# A nanobody against a Spy/CpxP family chaperone

The target was a Spy/CpxP family protein refolding chaperone from an unclassified Cupriavidus.

Target sequence: MGPDMMGGGMGPGMMGGYGEGHGMGMGAQHWARIPGMNLSDEQRAKINRIADDTRKAHCTTVGAMMDQQARLRDLYGAQKPDEAAIDDTYKTIGKLRSQMYDSTVDAHKRMEAVLTKEQQDVLHRYWR

Starting nanobody, numbered sequentially: DVQLVESGGGLVQAGGSLRLSCAASGFTFSYSFMYWGRQAPGKGREWVSGIDSDNGVGAYASSVKGRFTISRDNAKNTLYLQMNNLKPEDTALYYCVKFEAEDLDDLISGSGKFYWGQGTQVTVSS

Predicted structure:
Amino acid sequence: MGPDMMGGGMGPGMMGGYGEGHGMGMGAQHWARIPGMNLSDEQRAKINRIADDTRKAHCTTVGAMMDQQARLRDLYGAQKPDEAAIDDTYKTIGKLRSQMYDSTVDAHKRMEAVLTKEQQDVLHRYWR
Amino acid sequence: DVQLVESGGGLVQAGGSLRLSCAASGFTFSYSFMYWGRQAPGKGREWVSGIDSDNGVGAYASSVKGRFTISRDNAKNTLYLQMNNLKPEDTALYYCVKFEAEDLDDLISGSGKFYWGQGTQVTVSS
């Protein structure tokens, strides 16, 4: 499986509960569950701030995705398919997918940078 | 069983204000991302504003930023849109929208679902 958007880019605990009914589950509490992580209060605050910023960016991208899904519905409901417009809409959806993926990967990198080297080794061993 | 009932629309002169409400039921409102969308005459639907499941900062389409404010009251299962300095181009049917996806991949693949209310008409006269 190459680097696809369905599950290739992140470890099991990175995405959190997007749409799981508990808000965005990517905050410090996910990281604190890893045995031996021992996050400080300062680290928890920094990780939670990164998570909050990421949720805001995702909210904007989901809004743009809503527009594209509505556009597809209209295009497929037309008397004759406009194949060029459908193709353009899927290209735009692909760009939005890339934005969402890139922002998630960036958030993970920034959260990992909050950790000490020892904590990073714990994290690396847990996910591997 | 998702029900989204918008209210607060009406006729208003340019420069005026309106506050829209959306009563939500049939799901756990406090866990859901909520949005306002709109459809102007002769145009497709467009995103207006969104707010995450917490009482966080809202996100806005560029055409309404600085004029509209989204908010929610999770205790009352109600979503709000305060619309100030209204312009004739804001004339549209305004929809309360719930987004549902189990994960990021559902959103990106188009597997996520948007649930739309029936809408409330906002008409801004010049």
């Amino acid at each position: 499986m190459g680097p696809d958007m369905m599950g290739g880019g992140m470890g099991p605990g990175m995405m959190g509960g997007y749409g799981e009914g508990h808000g965005m589950g990517m905050g410090a509490q996910h990281w604190a569950r890893i045995p031996g992580m021992n996050l400080s209060d300062e680290q928890r605050a920094k990780i939670n701030r990164i998570a909050d910023d990421t949720r805001k960016a995702h909210c904007t991208t989901v809004g743009a995705m809503m527009d594209q899904q509505a556009r597809l519905r209209d295009l497929y409901g037309a008397q004759k398919p406009d194949e060029a417009a459908i193709d353009d809409t899927y290209k735009t959806i692909g760009k939005l997918r890339s934005q969402m993926y890139d922002s998630t990967v960036d958030a993970h990198k920034r959260m990992e940078a909050v950790l000490t080297k020892e904590q990073q080794d714990v994290l690396h061993r847990y996910w591997r | 069983d998702v029900q989204l009932v918008e209210s607060g629309g009406g006729l208003v002169q340019a420069g005026g204000s309106l506050r829209l409400s959306c009563a939500a039921s049939g799901f756990t409102f406090s866990y859901s991302f909520m949005y306002w969308g709109r459809q102007a005459p002769g145009k497709g639907r467009e995103w207006v504003s969104g707010i995450d499941s917490d009482n966080g900062v809202g996100a806005y389409a560029s055409s309404v930023k600085g004029r509209f404010t989204i908010s929610r009251d999770n205790a009352k299962n109600t979503l709000y849109l305060q619309m100030n300095n209204l312009k004739p181009e804001d004339t549209a049917l305004y929809y309360c929208v719930k987004f549902e996806a189990e994960d990021l991949d559902d959103l990106i693949s188009g597997s996520g679902k948007f649930y739309w209310g029936q809408g409330t008409q906002v008409t801004v006269s010049s």

All structures and binding effects described here were predicted by computation, and none was measured.

## Across the three CDRs

The Y31H+I51Y+L107V candidate was built from the starting design and was predicted to be the weaker binder. It changed one residue in each CDR, but neither molecule could be placed reliably on the target, so no contacts explained the difference.

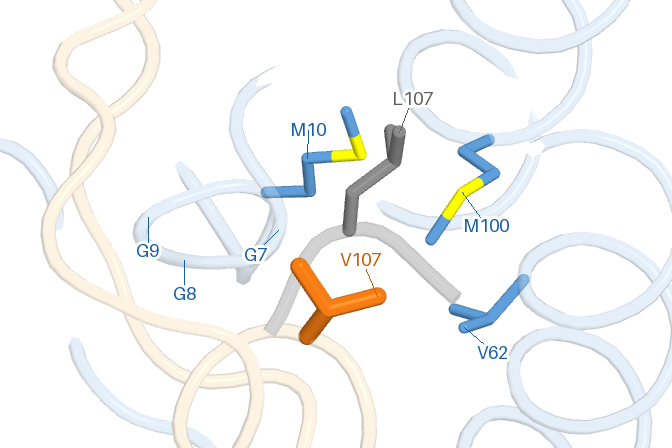
L107V near target G7–M10, V62 and M100, with the old side chain overlaid in gray, the new one orange and the target blue. Dashes in these pictures mark polar contacts in a single prediction; the description keeps to bonds found in a majority of the models.

With Y31H+G58I, predicted binding improved greatly over the start. A defined pose emerged, with CDR1's H31 against target E20 and CDR2's I58 grazing target K56. These modest contacts hardly explained so large a gain, and H31 had also been in the previous candidate. The pair became the running best.

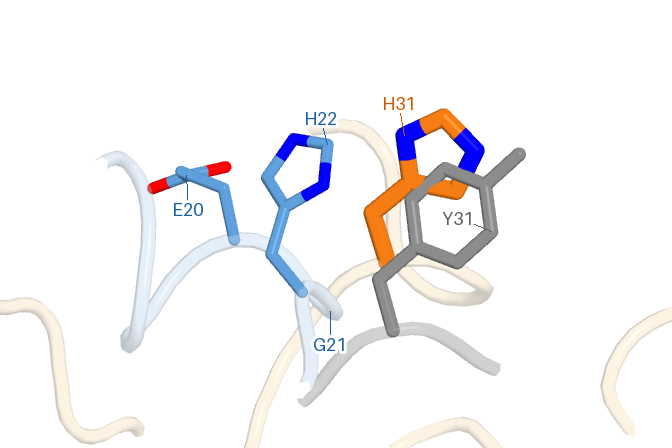
Y31H beside target E20, G21 and H22.

Next came F29S+S30P+L104E, which helped predicted binding and was carried forward. In CDR3, L104 had rested on target M15; in a shifted pose, E104 formed a salt bridge with target R55. Binder F33 and I108 gained packing on target V62 and M26, respectively. Positions 29 and 30 made no lasting contact before or after, so the charge pair was the most visible explanation, though it was not isolated.

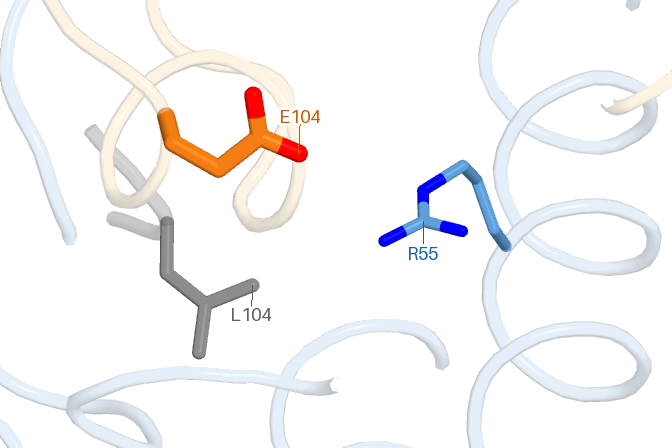
L104E with target R55, the old binder overlaid on the new pose.

The Y35M+I108D candidate was modelled as the stronger binder and became the running best. Y35 had hydrogen-bonded to the target backbone at C59 and G63; M35 gave that up but kept nonpolar contact with V62 and M66. D108 retained isoleucine's contacts with target M26 and H58, adding a salt bridge to R55 and another hydrogen bond to H58. Both substitutions plausibly suited their surroundings, one greasy and one polar.

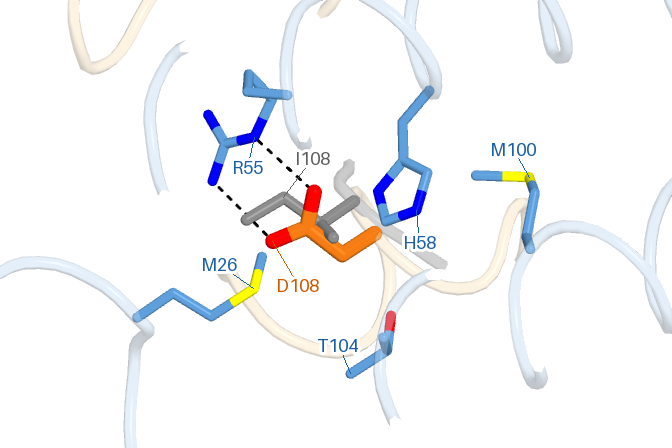
I108D among target M26, R55, H58, M100 and T104.

## Around target R55 and H58

With L107S+D108G+S111G, computed binding deteriorated sharply versus the running best. L107 and S111 had only brushed the target, whereas D108 had engaged its M26, R55 and H58. The pose moved, leaving both new glycines skimming the target's glycine-rich N-terminal stretch. Losing the D108 interactions seemed the likeliest cause.

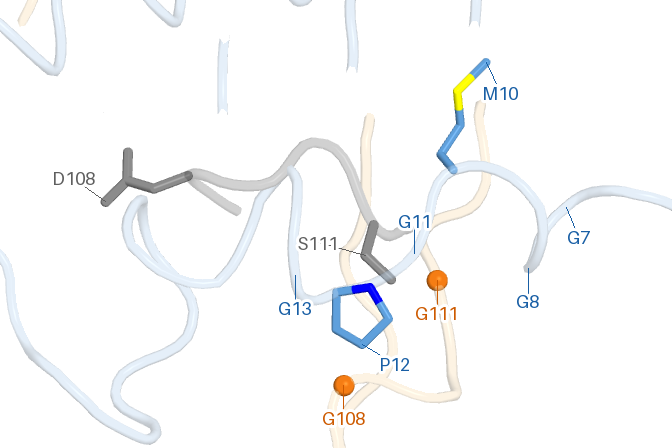
D108G and S111G near target G7, G8 and M10–G13, the old binder overlaid on the new pose.

F99Y+D108W+F114L hurt predicted binding badly. Y99 still met target V62, but L114 lost phenylalanine's contacts with target V62 and M65. W108 lay against target M26, R55 and H58 without aspartate's salt bridge or hydrogen bonds, and binder D54 also lost its bridge to R55. Bulk apparently could not replace polar pairing.

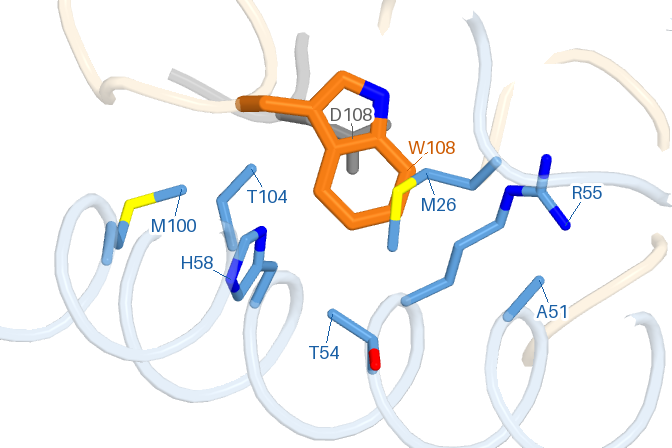
D108W with target residues including M26, T54, R55 and H58.

The E104N+F114N candidate was predicted to be a far weaker binder. It removed a charge paired with target R55 and a ring covering target V62, M65, M66 and Q69. No reliable pose remained, perhaps because two parts of the interface were disturbed at once.

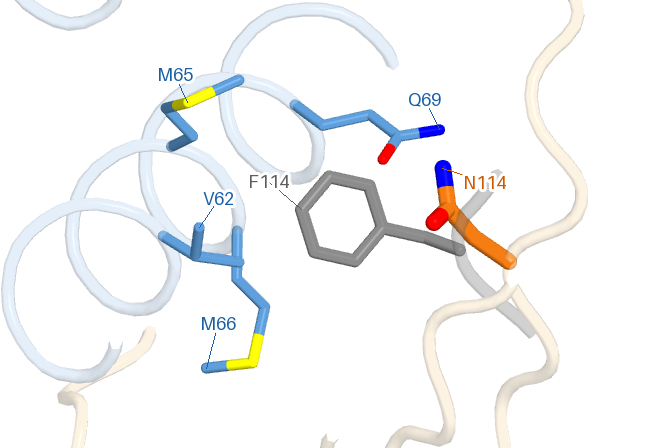
F114N overlaid on the earlier pose, beside target V62, M65, M66 and Q69.

With I51V+D52R+L107S, modelled binding fell steeply. I51 and L107 had been marginal contacts, but binder D52 had formed a salt bridge with target R55. Its arginine replacement found no steady partner, and in the altered pose binder D54 and D108 lost their bridges too. Repulsion from R55 was a reasonable inference.

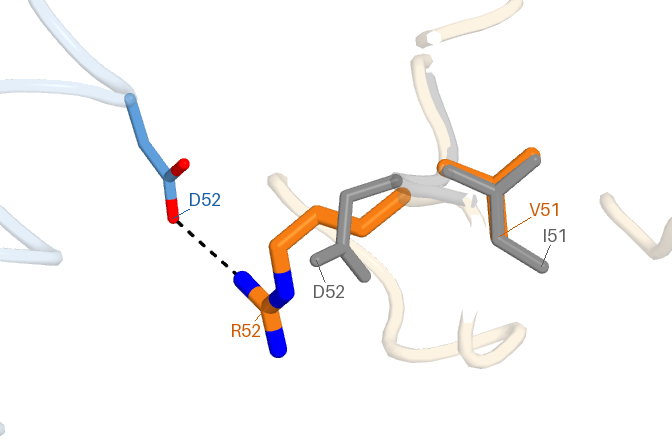
Binder D52R and I51V near the target's own D52, the old binder overlaid on the new pose.

## The helical face and the edge at target R97

Then came A59W+D105Y+F114I, which hurt predicted binding. W59 extended alanine's contact with target C59 to K56 and T60. However, Y105 traded a hydrogen bond to the target's G23 backbone for packing on Y18, and I114, like leucine earlier, missed target V62 and M65. Those losses may have outweighed the added surface.

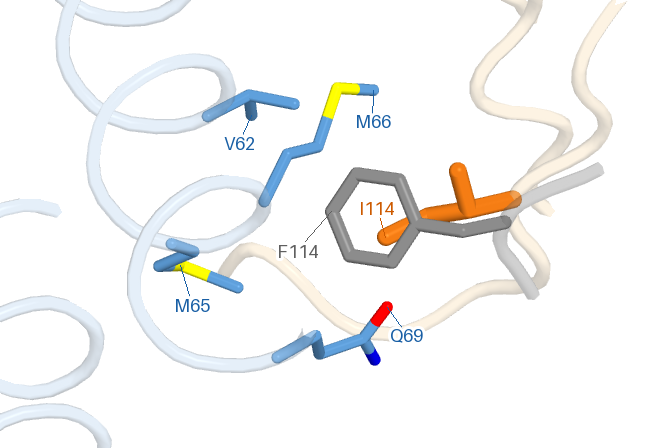
F114I beside target V62, M65, M66 and Q69.

The F33I+E104S+G110S candidate was computed to be much the weaker binder. I33 kept target C59 and V62 but lost the ring's contacts with R55 and H58, while S104 gave up the bridge to R55. S110 preserved glycine's backbone hydrogen bond to target R97. The pose shifted and binder D108 lost its bridge as well, suggesting damage centred on R55.

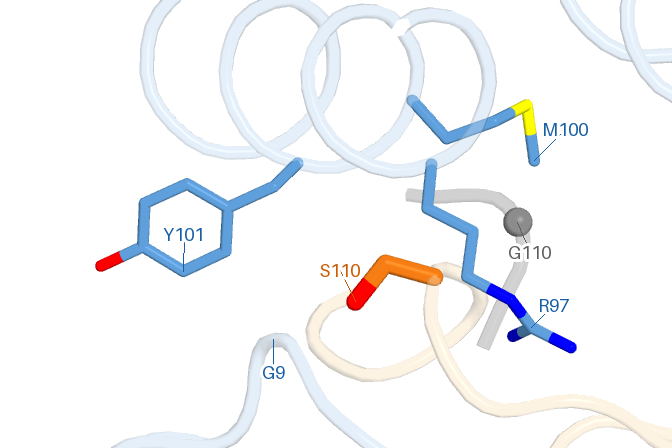
G110S near target G9, R97, M100 and Y101, the old binder overlaid on the new pose.

With A59N+F99L, predicted binding deteriorated. N59 kept contact with target C59 and added hydrogen bonds to T60 and the K56 backbone, while L99 stayed on target V62. Elsewhere, binder D52 stopped packing against target R55, and D108 lost its backbone bond to target H58. The local gains possibly came at the expense of the wider fit.

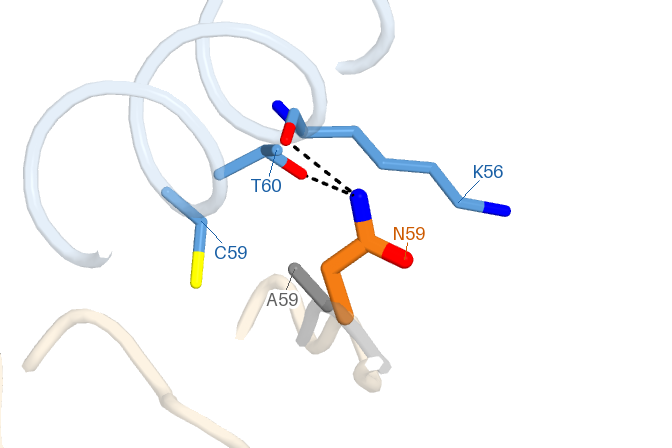
A59N beside target K56, C59 and T60.

V97R+G110T hurt modelled binding severely. R97 on the binder kept valine's contact with target M66 and gained a salt bridge to D67. T110 met target M100 but lost the backbone bond to the target's own R97. The binder shifted and its M35 left target V62 and M66, so the new bridge apparently did not repay the disruption.

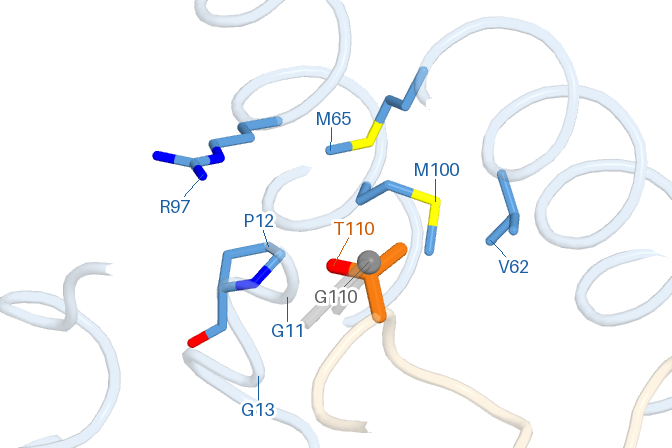
G110T with target residues including V62, M65, R97 and M100.

The V57M+G110N candidate was predicted to bind far more weakly. V57 had sat against target D52, R55 and K56, and G110 had bonded through its backbone to target R97. Larger side chains may have crowded these sites, but without a dependable pose that remained a guess.

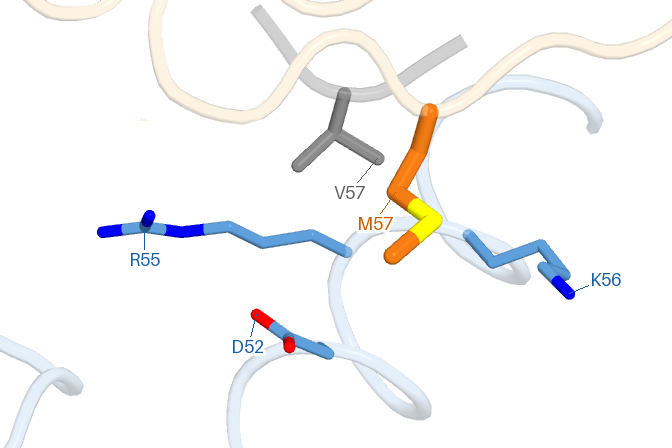
V57M near target D52, R55 and K56.

## CDR contacts along target R55 to Q69

With A59G+E104D, computed binding declined. G59 kept only a trace of alanine's contact with target C59. D104 still paired with target R55, but binder D54 lost its bridge and D108 left target M26. Either the shorter acid or the missing methyl could have unsettled the neighbouring contacts.

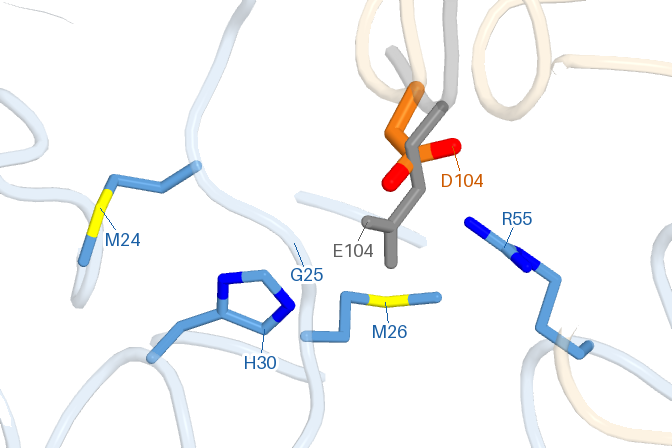
E104D among target M24, G25, M26, H30 and R55.

G50D+F114Y hurt predicted binding greatly, and no trustworthy pose remained. G50 had lain just within reach of target C59, and F114 on the largely nonpolar patch around target M66. A carboxylate or hydroxyl might be costly to bury at these sites, but their effects were not separated.

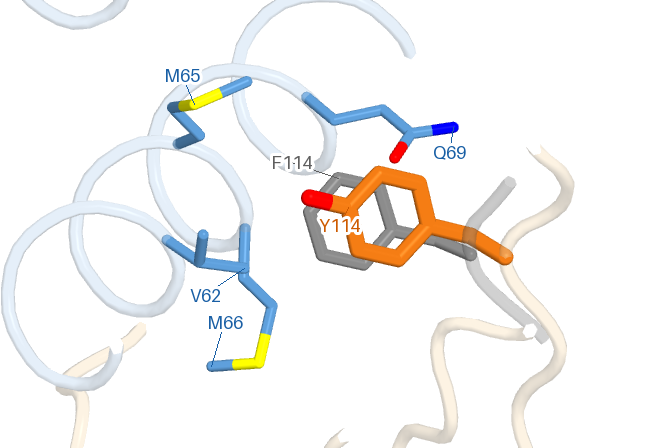
F114Y overlaid on the earlier pose, beside target V62, M65, M66 and Q69.

The F33R+D108E candidate was modelled as neither clearly stronger nor weaker, and was not kept. R33 retained packing on target H58, C59 and V62 and hydrogen-bonded to the R55 backbone. E108 held target M26 and H58 and added a backbone bond to T104. Binder positions 54 and 108 lost their bridges to R55, but the new bonds, including one from binder E104 to the target's M26 backbone, may have compensated.

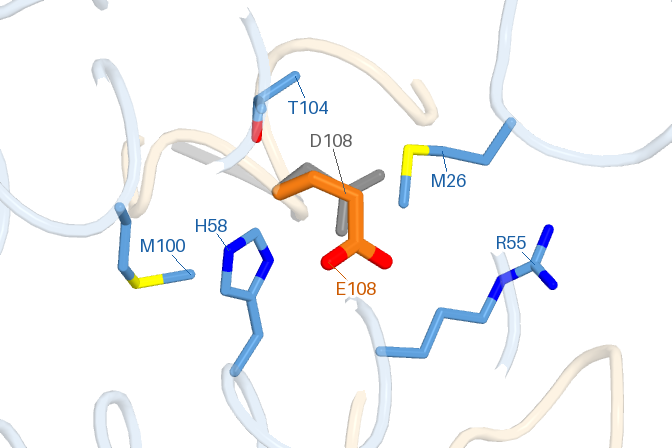
D108E among target M26, R55, H58, M100 and T104.

## The whole interface

The overall best carried F29S+S30P+Y31H+Y35M+G58I+L104E+I108D. It was predicted to bind far better than the start, with a confidently modelled interface.

Final sequence: DVQLVESGGGLVQAGGSLRLSCAASGFTSPHSFMMWGRQAPGKGREWVSGIDSDNGVIAYASSVKGRFTISRDNAKNTLYLQMNNLKPEDTALYYCVKFEAEDEDDLDSGSGKFYWGQGTQVTVSS

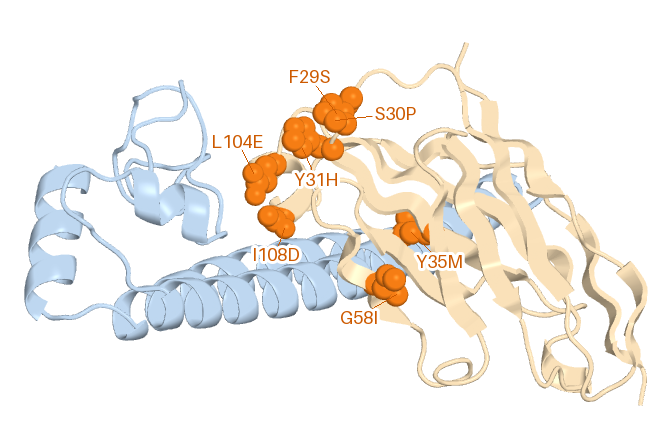
The final complex, with the target pale blue, the binder pale orange and mutated side chains as orange spheres.

The predictions favored an acidic cluster around target R55, supplied by binder D52, D54, E104 and D108, with position 108 also hydrogen-bonding to target H58. They also favored nonpolar cover of the target helix from C59 to M66 by binder F33, M35, W47, V97, F99, F114 and W116, along with small residues at G50, A59 and G110.

Since mutations always came in groups, the cautions were inferences. The predictions disfavored reversing the charge at binder 52, removing the acid at 104 or 108, replacing F114 and enlarging G110, although they tolerated arginine at 33 together with glutamate at 108. Extra local contacts generally did not rescue candidates that disturbed the acidic cluster or the nonpolar cover.